A lone tyrosine lay among the glutamates, arginines and small nonpolar residues of a largely helical site on the target, a winged helix-turn-helix domain-containing protein from Pseudomonadota. The binder was a nanobody, numbered here sequentially along its chain. Every structure and binding outcome described below was computed, and none was measured.

Target sequence: MTARLRYQVRIMLDDKIALGPGKASLLEAIGRHGSISAAAREMGMSYTRAWALVDAMNRCFRQPLVLTVTGGKRGGGAEVSEAGYEVLRQYRAMEAAADGALEGLFDAMRPSLRDRPDLPEESSR

Starting nanobody: DVQLQASGGGSVQAGGSLRLSCVASQNISRFVVLGWYRQVPGSQRERVALIMRDYIVYAGSVEGRFTISRDNAKNSIYLQMNNLKPEDSAVYYCRASRSGDYWGQGTQVTVSS

A model of the two together, with the target as the first chain:
């Protein structure tokens, strides 16, 4: 088992998370399905939770990232706006930039890491 | 730095097909977003198709007619354009994003009725 680097990029507006890994994934799922409820099912969250995340995102950006669509072939759905796709592209580019900046630094630390954590001996009972 | 070279544009009658190519100077497997955009003079560039890793999305006006694809071995991005319409006439630009954001020089597509 090898050590791995884990981090998250979160964009904050005041004390609110404007965008992070979960919200970015929800945008992608909405784009795939054209539906908040189908995206929520894919991500294993309730419709109420997914709607709250969409609302939170739309309140943080000057242009809404998710648009609701009434009527049409799905009987009312959702789509990612053009601003939503550009913001999503920018977010994924930020993750790529961070990965690049951290790669060599983490590799330099790797020789100092054990193969496994040195765990305390479990008491016999 | 990444250089993108777009090609494959030309003139075609309505209903025809064209295949655009975009060759990158670096390994395209490292990019997180690949895409094609188009611009008519006097208008903003508009999104035609994006690949975000394995997620693909099209503009509504081209869905079902256009197909974006990639060939990592050839460092190339493609746009297959079928059933072309006069309103598809534009300069088409490829775009690749990772930490930087790179554009091709454009290739002209002209569709006559």

At the outset, the nanobody's CDR3 surrounded target R89 with R95, S97 and D101, while its R95 also formed a salt bridge with target E86. From CDR2, Y55 met target R32, M52 lay against L88 and R89, and V57 rested on the tyrosine, Y85. Framework R47 paired with target E82, and CDR1 contributed V32 and V33. Each step made substitutions in the working design, the best so far, and was compared with it.

## Step 1: Three loops

With V32Y, V57N and S99D, predicted affinity increased. In CDR2, N57 kept the valine's packing on target Y85 and added a hydrogen bond, a plausible benefit of placing an amide beside a phenolic ring. The other substitutions explained little: Y32 lost the valine's contacts with target R92 and A96, and binder D99 only grazed A97. Elsewhere, binder V33 gained target R92 and A93, and F31 reached the target's own D99. All three substitutions entered the working design.

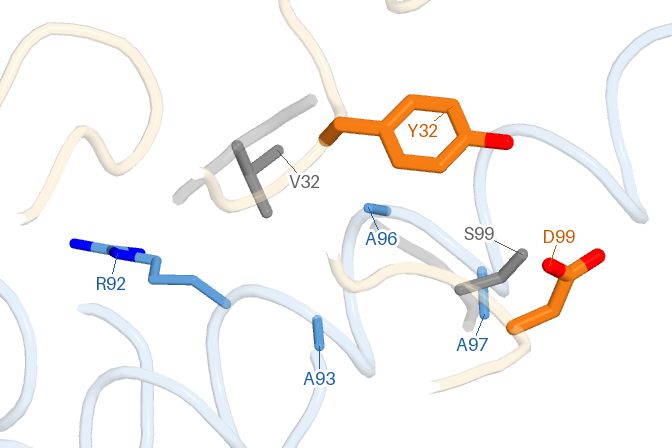
V32Y and S99D near target R92, A93, A96 and A97, with old side chains gray, new ones orange and target residues blue. Each close-up shows one of several predicted models, with close polar atoms joined by dashes; the discussion ignores those that don't recur across predictions.

## Step 2: Within CDR2

L50S, Y55F and N57L made the modelled interaction much weaker. Binder Y55 had packed against target E28, R32 and Y85, and L50 had only brushed Y85. Phenylalanine lacks the hydroxyl, and leucine could not reproduce N57's side-chain hydrogen bond, so lost polarity may have mattered. The variant could not be placed reliably, leaving its new contacts unknown.

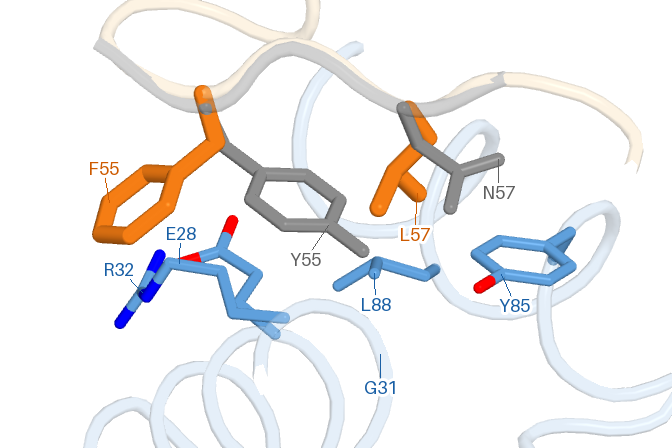
Y55F and N57L overlaid on the earlier pose, beside target E28, R32 and Y85.

## Step 3: Positions 55, 57 and 95

Predicted affinity was far lower with Y55F, N57S and R95K, and no dependable pose emerged. Binder R95 had bridged to target E86 while packing on R89 despite their like charges. Lysine retains the charge but lacks the flat guanidinium group, which may have suited both neighbors. The CDR2 substitutions could also have contributed.

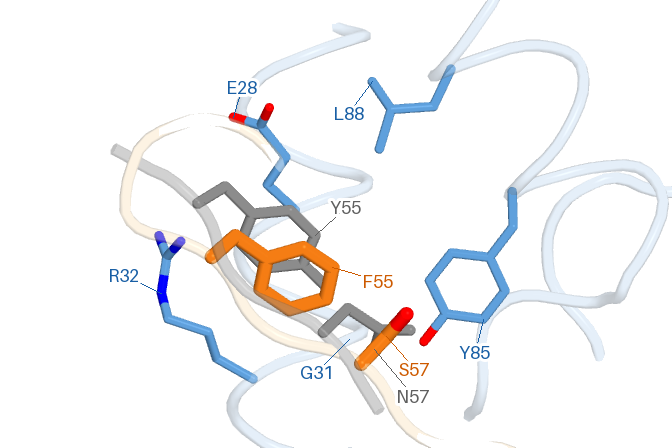
Y55F and N57S near target E28, R32 and Y85.

## Step 4: Two charged positions

The combination R53N, N57V and D101T was computed to be strongly unfavorable. Binder R53 had formed salt bridges with target E95 and D99, and binder D101 with target R89. Neutral replacements could supply neither pairing, and valine gave up the hydrogen bond to Y85. Any of these losses might explain the uncertain pose.

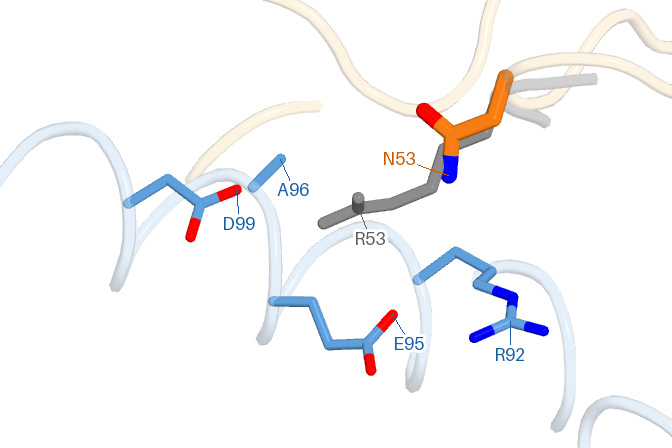
R53N superimposed on the earlier pose, near target R92, E95 and D99.

## Step 5: Aromatic side chains

F31Y, Y55Q and N57F lowered predicted affinity sharply, leaving the binding geometry unresolved. Glutamine removed the ring that had lain against target E28, R32 and Y85, while phenylalanine put bulk where a small amide had bonded to Y85. In CDR1, the ring that had touched target A96 and D99 acquired a hydroxyl, to unknown effect.

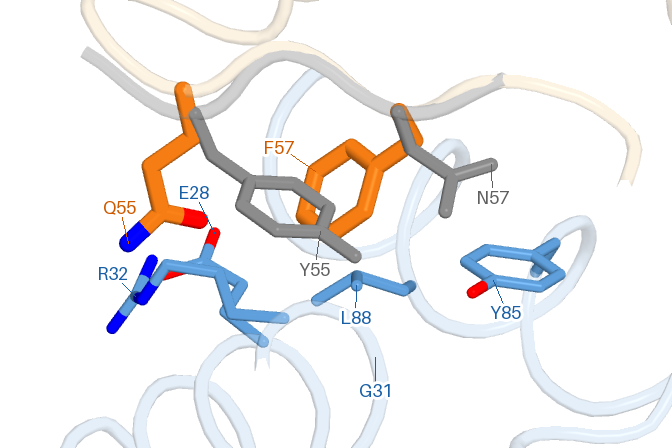
Y55Q and N57F placed on the earlier pose, beside target E28, R32 and Y85.

## Step 6: Lysine at 53

R53K, N57V and D101T also produced a much weaker modelled interaction, with no trustworthy pose. This variant differed from step 4 only in keeping a positive charge at binder position 53. That charge was evidently not enough when the groups bonding to target Y85 and R89 had been removed.

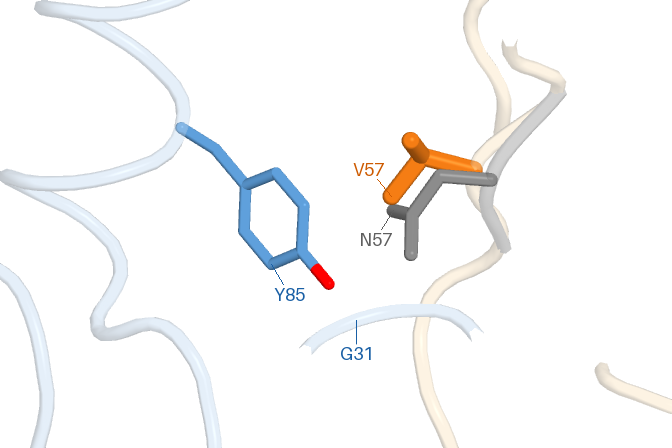
N57V mapped onto the earlier pose, near target G31 and Y85.

## Step 7: Methionine and CDR3

After M52L, S97N and D99V, predicted affinity decreased steeply and the placement was uncertain. The flexible binder M52 had fitted against target L88, R89 and R92, where branched leucine may have fitted less easily. Asparagine lengthened the side chain that hydrogen-bonded to R89. Binder D99 had made little contact to lose.

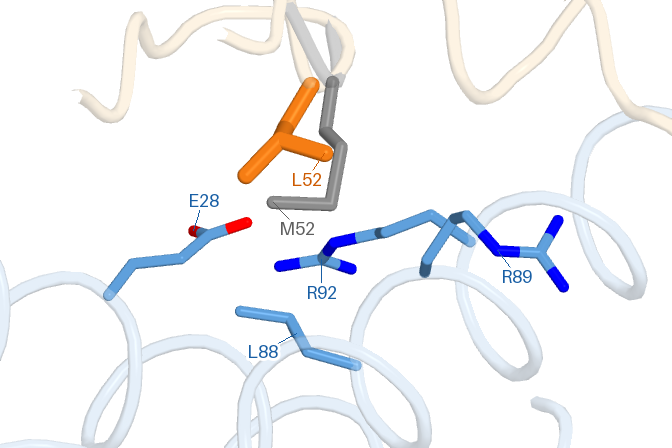
M52L set onto the earlier pose, among target L88, R89 and R92.

## Step 8: Two arginines

L50T, R53Y and R98L were computed to be highly unfavorable together. Tyrosine could not replace binder R53's salt bridges to target E95 and D99, a possible cause. Binder L50 had scarcely reached Y85, and R98 had rested on A96, but without a credible pose their replacements could not be assessed.

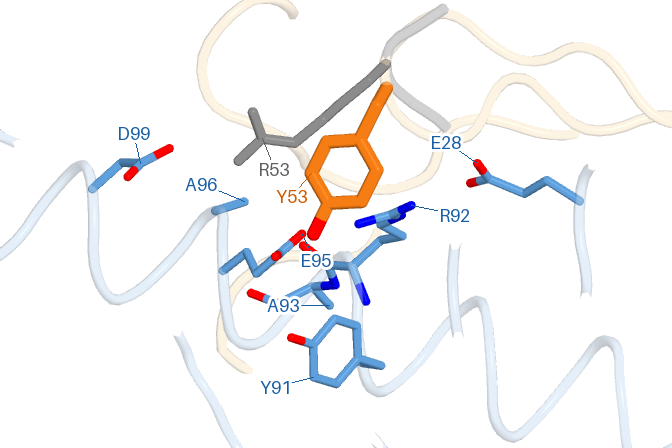
R53Y overlaid on the earlier pose, near target R92, E95 and D99.

## Step 9: Larger rings and an amide

The modelled interaction became far weaker with Y55W, R98Y and D101N, and no pose was well supported. Larger or bulkier rings replaced the binder side chains facing target R32 and A96. Asparagine preserved the shape of D101 but removed its charge, so loss of the R89 salt bridge was one candidate explanation.

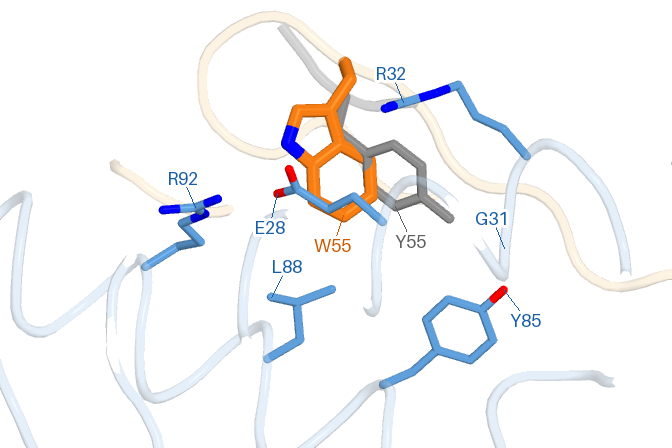
Y55W superimposed on the earlier pose, beside target E28, R32 and Y85.

## Step 10: Nonpolar replacements

Y55F, R95I and D101G gave much lower predicted affinity and an unreliable placement. Besides removing the hydroxyl of binder Y55, they left CDR3 without its charged partners for target E86 and R89. Isoleucine and glycine were presumably poor matches for these neighboring charges.

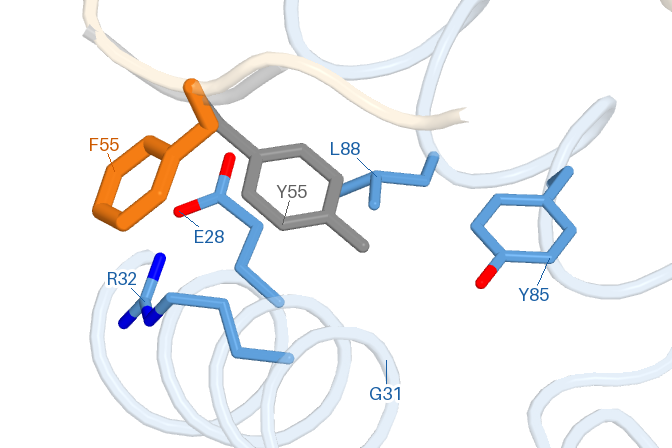
Y55F placed on the earlier pose, beside target E28, R32 and Y85.

## Step 11: Added acids

With Y55D, R95E and R98N, predicted affinity fell a long way, and the complex was poorly defined. On the earlier geometry, binder E95 would have faced target E86, and D55 would have put an acid near E28 in place of a packing ring. Repulsion may have outweighed any attraction to nearby target arginines.

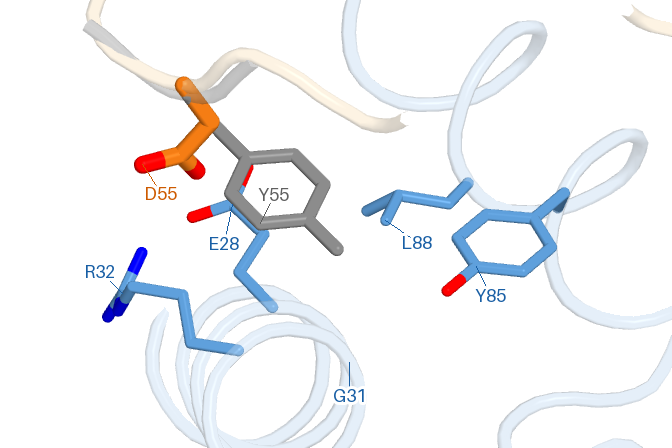
D55 from the Y55D substitution, mapped onto the earlier pose near target E28, R32 and Y85.

## Step 12: Charges in CDR1 and CDR3

V33R, D99R and G100D weakened the modelled interaction greatly, and no convincing pose was found. Binder V33 had packed on target R89, R92 and A93, so arginine there probably brought both crowding and like charge. Binder positions 99 and 100 had offered little or no steady contact.

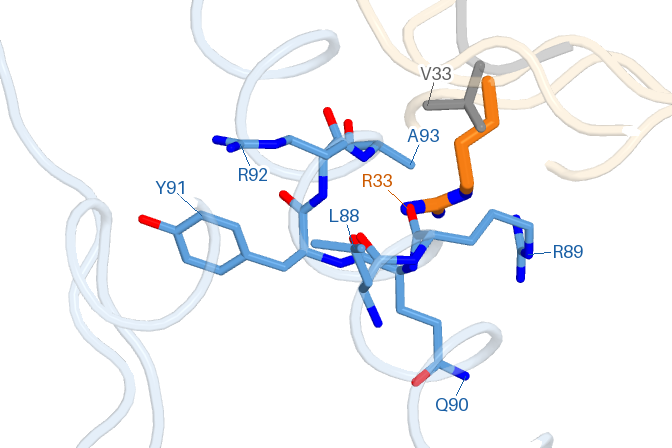
V33R set onto the earlier pose, near target R89, R92 and A93.

## Step 13: A relocated arginine

Predicted affinity was much lower for R53N, N57V and D99R, whose orientation remained in doubt. Binder D101 was intact this time, but the side chains that had bridged to target E95 and D99 and hydrogen-bonded to Y85 were gone. The new arginine near target A97 apparently did not compensate.

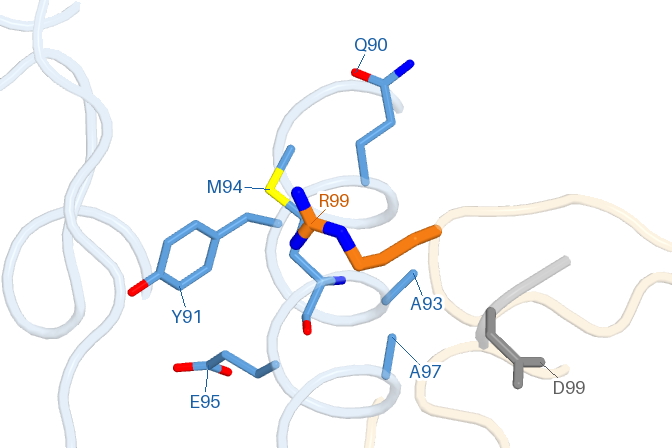
Binder D99R overlaid on the earlier pose, near target A93, E95 and A97.

## Step 14: Conservative substitutions

F31Y, L50V and D101E were computed to be very unfavorable, yielding no reliable complex. Glutamate kept the charge facing target R89 but extended its reach, perhaps upsetting the salt bridge. The added hydroxyl near target A96 and the shorter side chain near Y85 were also possible causes, and the contacts did not settle the matter.

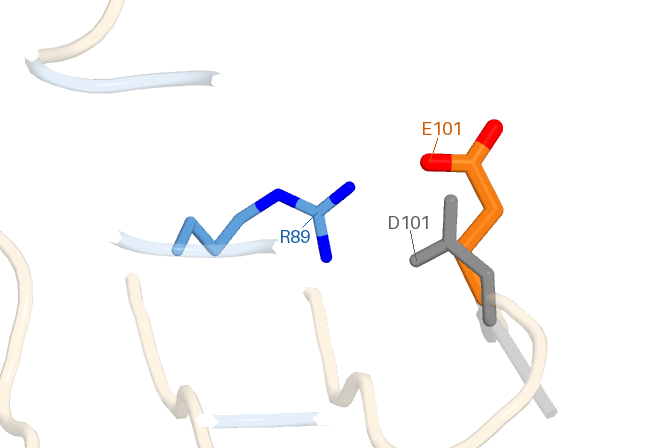
D101E superimposed on the earlier pose, beside target R89.

## Step 15: Serine, phenylalanine and histidine

Y55S, N57F and R95H caused a large decrease in predicted affinity, with no settled pose. Serine offered little of binder Y55's packing surface, and phenylalanine could not make N57's hydrogen bond to target Y85. Histidine, shorter than arginine and usually neutral, was unlikely to maintain the bridge to E86.

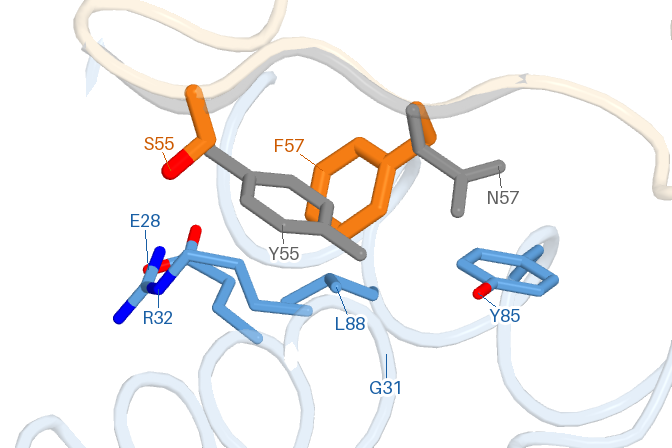
Y55S and N57F placed on the earlier pose, beside target E28, R32 and Y85.

## Step 16: Positions 54, 55 and 57

With D54E, Y55W and N57S, predicted affinity was far higher. Binder W55 kept the tyrosine's contacts with target E28, R32 and Y85, extended to G31 and V80, and hydrogen-bonded to the G31 backbone. Because glycine has no side chain, it plausibly left room for the broad indole. S57 preserved both packing and a hydrogen bond with Y85, while position 54 still made no steady contact.

The pose also shifted. Binder Y32 gained a hydrogen bond to target E28 and packing on E28 and R89, while V33 left R92 and A93, and F31 left target D99. Binder R53 now lay near R92, without its former salt bridges.

Y55W and N57S had each appeared in a variant with much lower predicted affinity (steps 9 and 3), so their value seemed to depend on the accompanying residues. All three substitutions were carried forward.

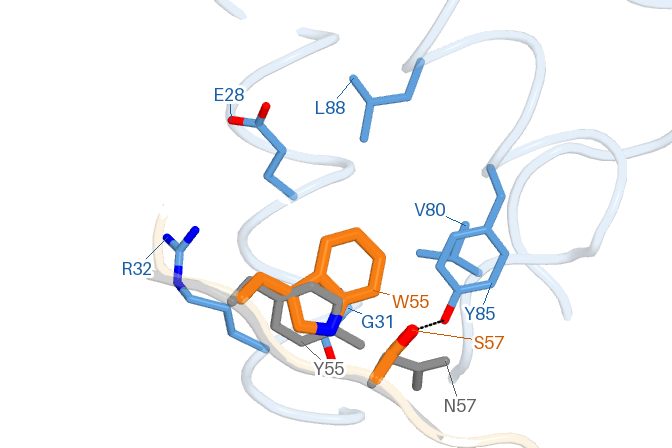
Y55W and N57S near target E28, G31, R32, V80 and Y85, with the old binder laid onto the new pose.

## Step 17: Tyrosines at 33 and 55

V33Y, W55Y and D99K made the modelled interaction much weaker. Binder Y55 still hydrogen-bonded to the target G31 backbone and added a bond to Y85, but lost E28 and V80, suggesting that the indole's breadth mattered more than an extra polar contact. Binder Y33 packed on R89 as valine had, yet Y32 lost that contact. K99 retained target A97 but not A96, so tryptophan's removal was not the only possible cause.

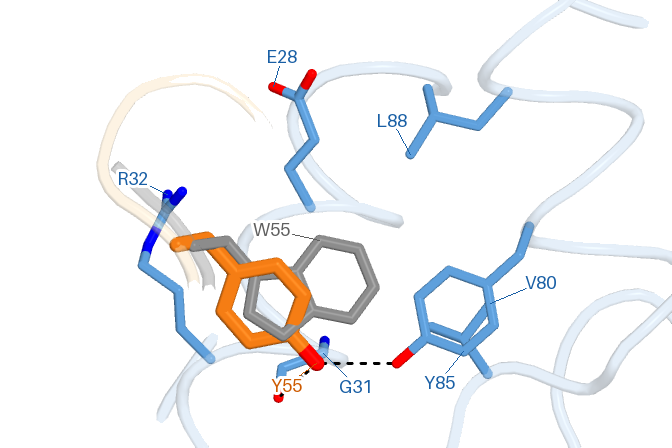
W55Y among target E28, G31, R32, V80 and Y85.

## Step 18: Positions 32, 53 and 99

Predicted affinity dropped heavily with Y32R, R53Y and D99G, and the pose became uncertain. Binder Y32 had bonded to target E28 and packed against L88, R89 and R92, where another arginine risked repulsion. Glycine removed the side chain lying on A96 and A97. Any relief from removing binder R53's charge near R92 was insufficient.

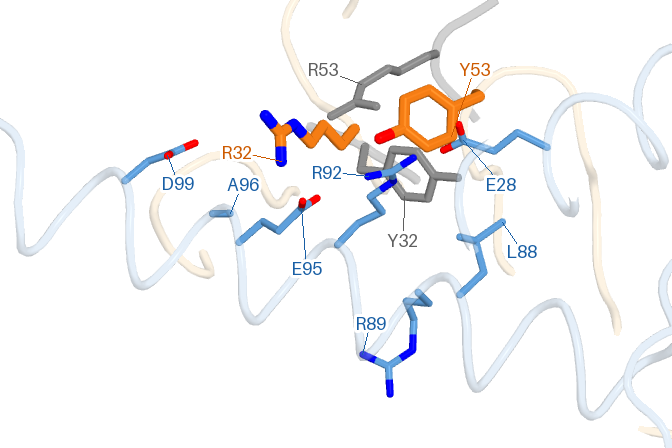
Y32R and R53Y near target E28, R89, R92 and E95.

## Step 19: Positions 32, 54 and 55

Y32S, E54K and W55Y were computed to be strongly unfavorable, with no dependable placement. Both binder rings that had packed on target E28 were removed or reduced, probably costing contact surface. Position 54 had no steady partner, so the contacts said little about its charge reversal.

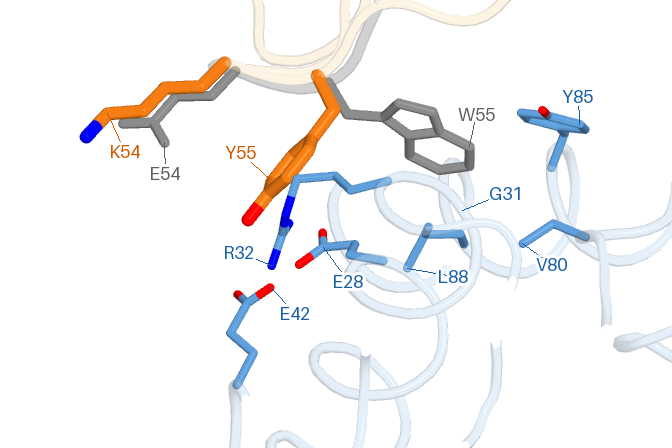
W55Y and E54K overlaid on the earlier pose, with target E28, G31, R32, E42 and Y85.

## What the predictions favored

The best design came from step 16 and carried V32Y, D54E, Y55W, V57S and S99D relative to the start. Its predicted affinity was far higher than the starting nanobody's, and its interface was modelled with confidence.

Final nanobody: DVQLQASGGGSVQAGGSLRLSCVASQNISRFYVLGWYRQVPGSQRERVALIMREWISYAGSVEGRFTISRDNAKNSIYLQMNNLKPEDSAVYYCRASRDGDYWGQGTQVTVSS

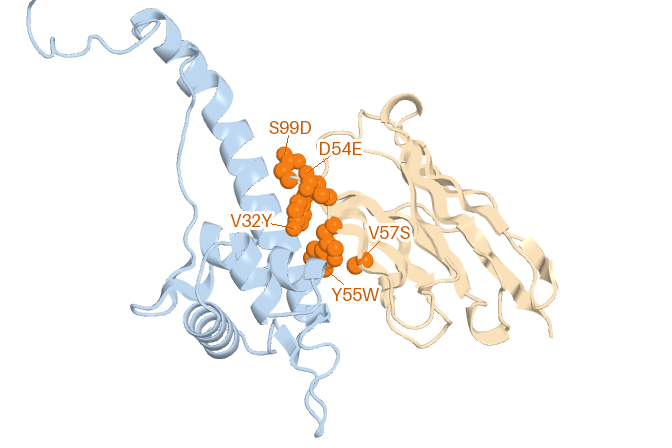
The whole final complex, with the target pale blue, the binder pale orange and side chains that differ from the start as orange spheres.

No substitution was tested alone, so these preferences were inferences. The predictions favored a broad aromatic at binder position 55, covering target E28, G31, R32, V80 and Y85, beside a small hydrogen-bonding residue at 57 for Y85. Tyrosine at 32 supplied a hydroxyl for target E28 and a ring for L88, R89 and R92, while binder V33 and M52 added nonpolar packing.

The favored designs also matched the target's charges, with binder R47 opposite E82, R95 opposite E86, and D101, assisted by S97, opposite R89. Every variant that altered binder R95 or D101 had much lower predicted affinity. The predictions likewise argued against added positive charge at binder positions 32 and 33, a small side chain at 55, and a bulky hydrophobic one at 57.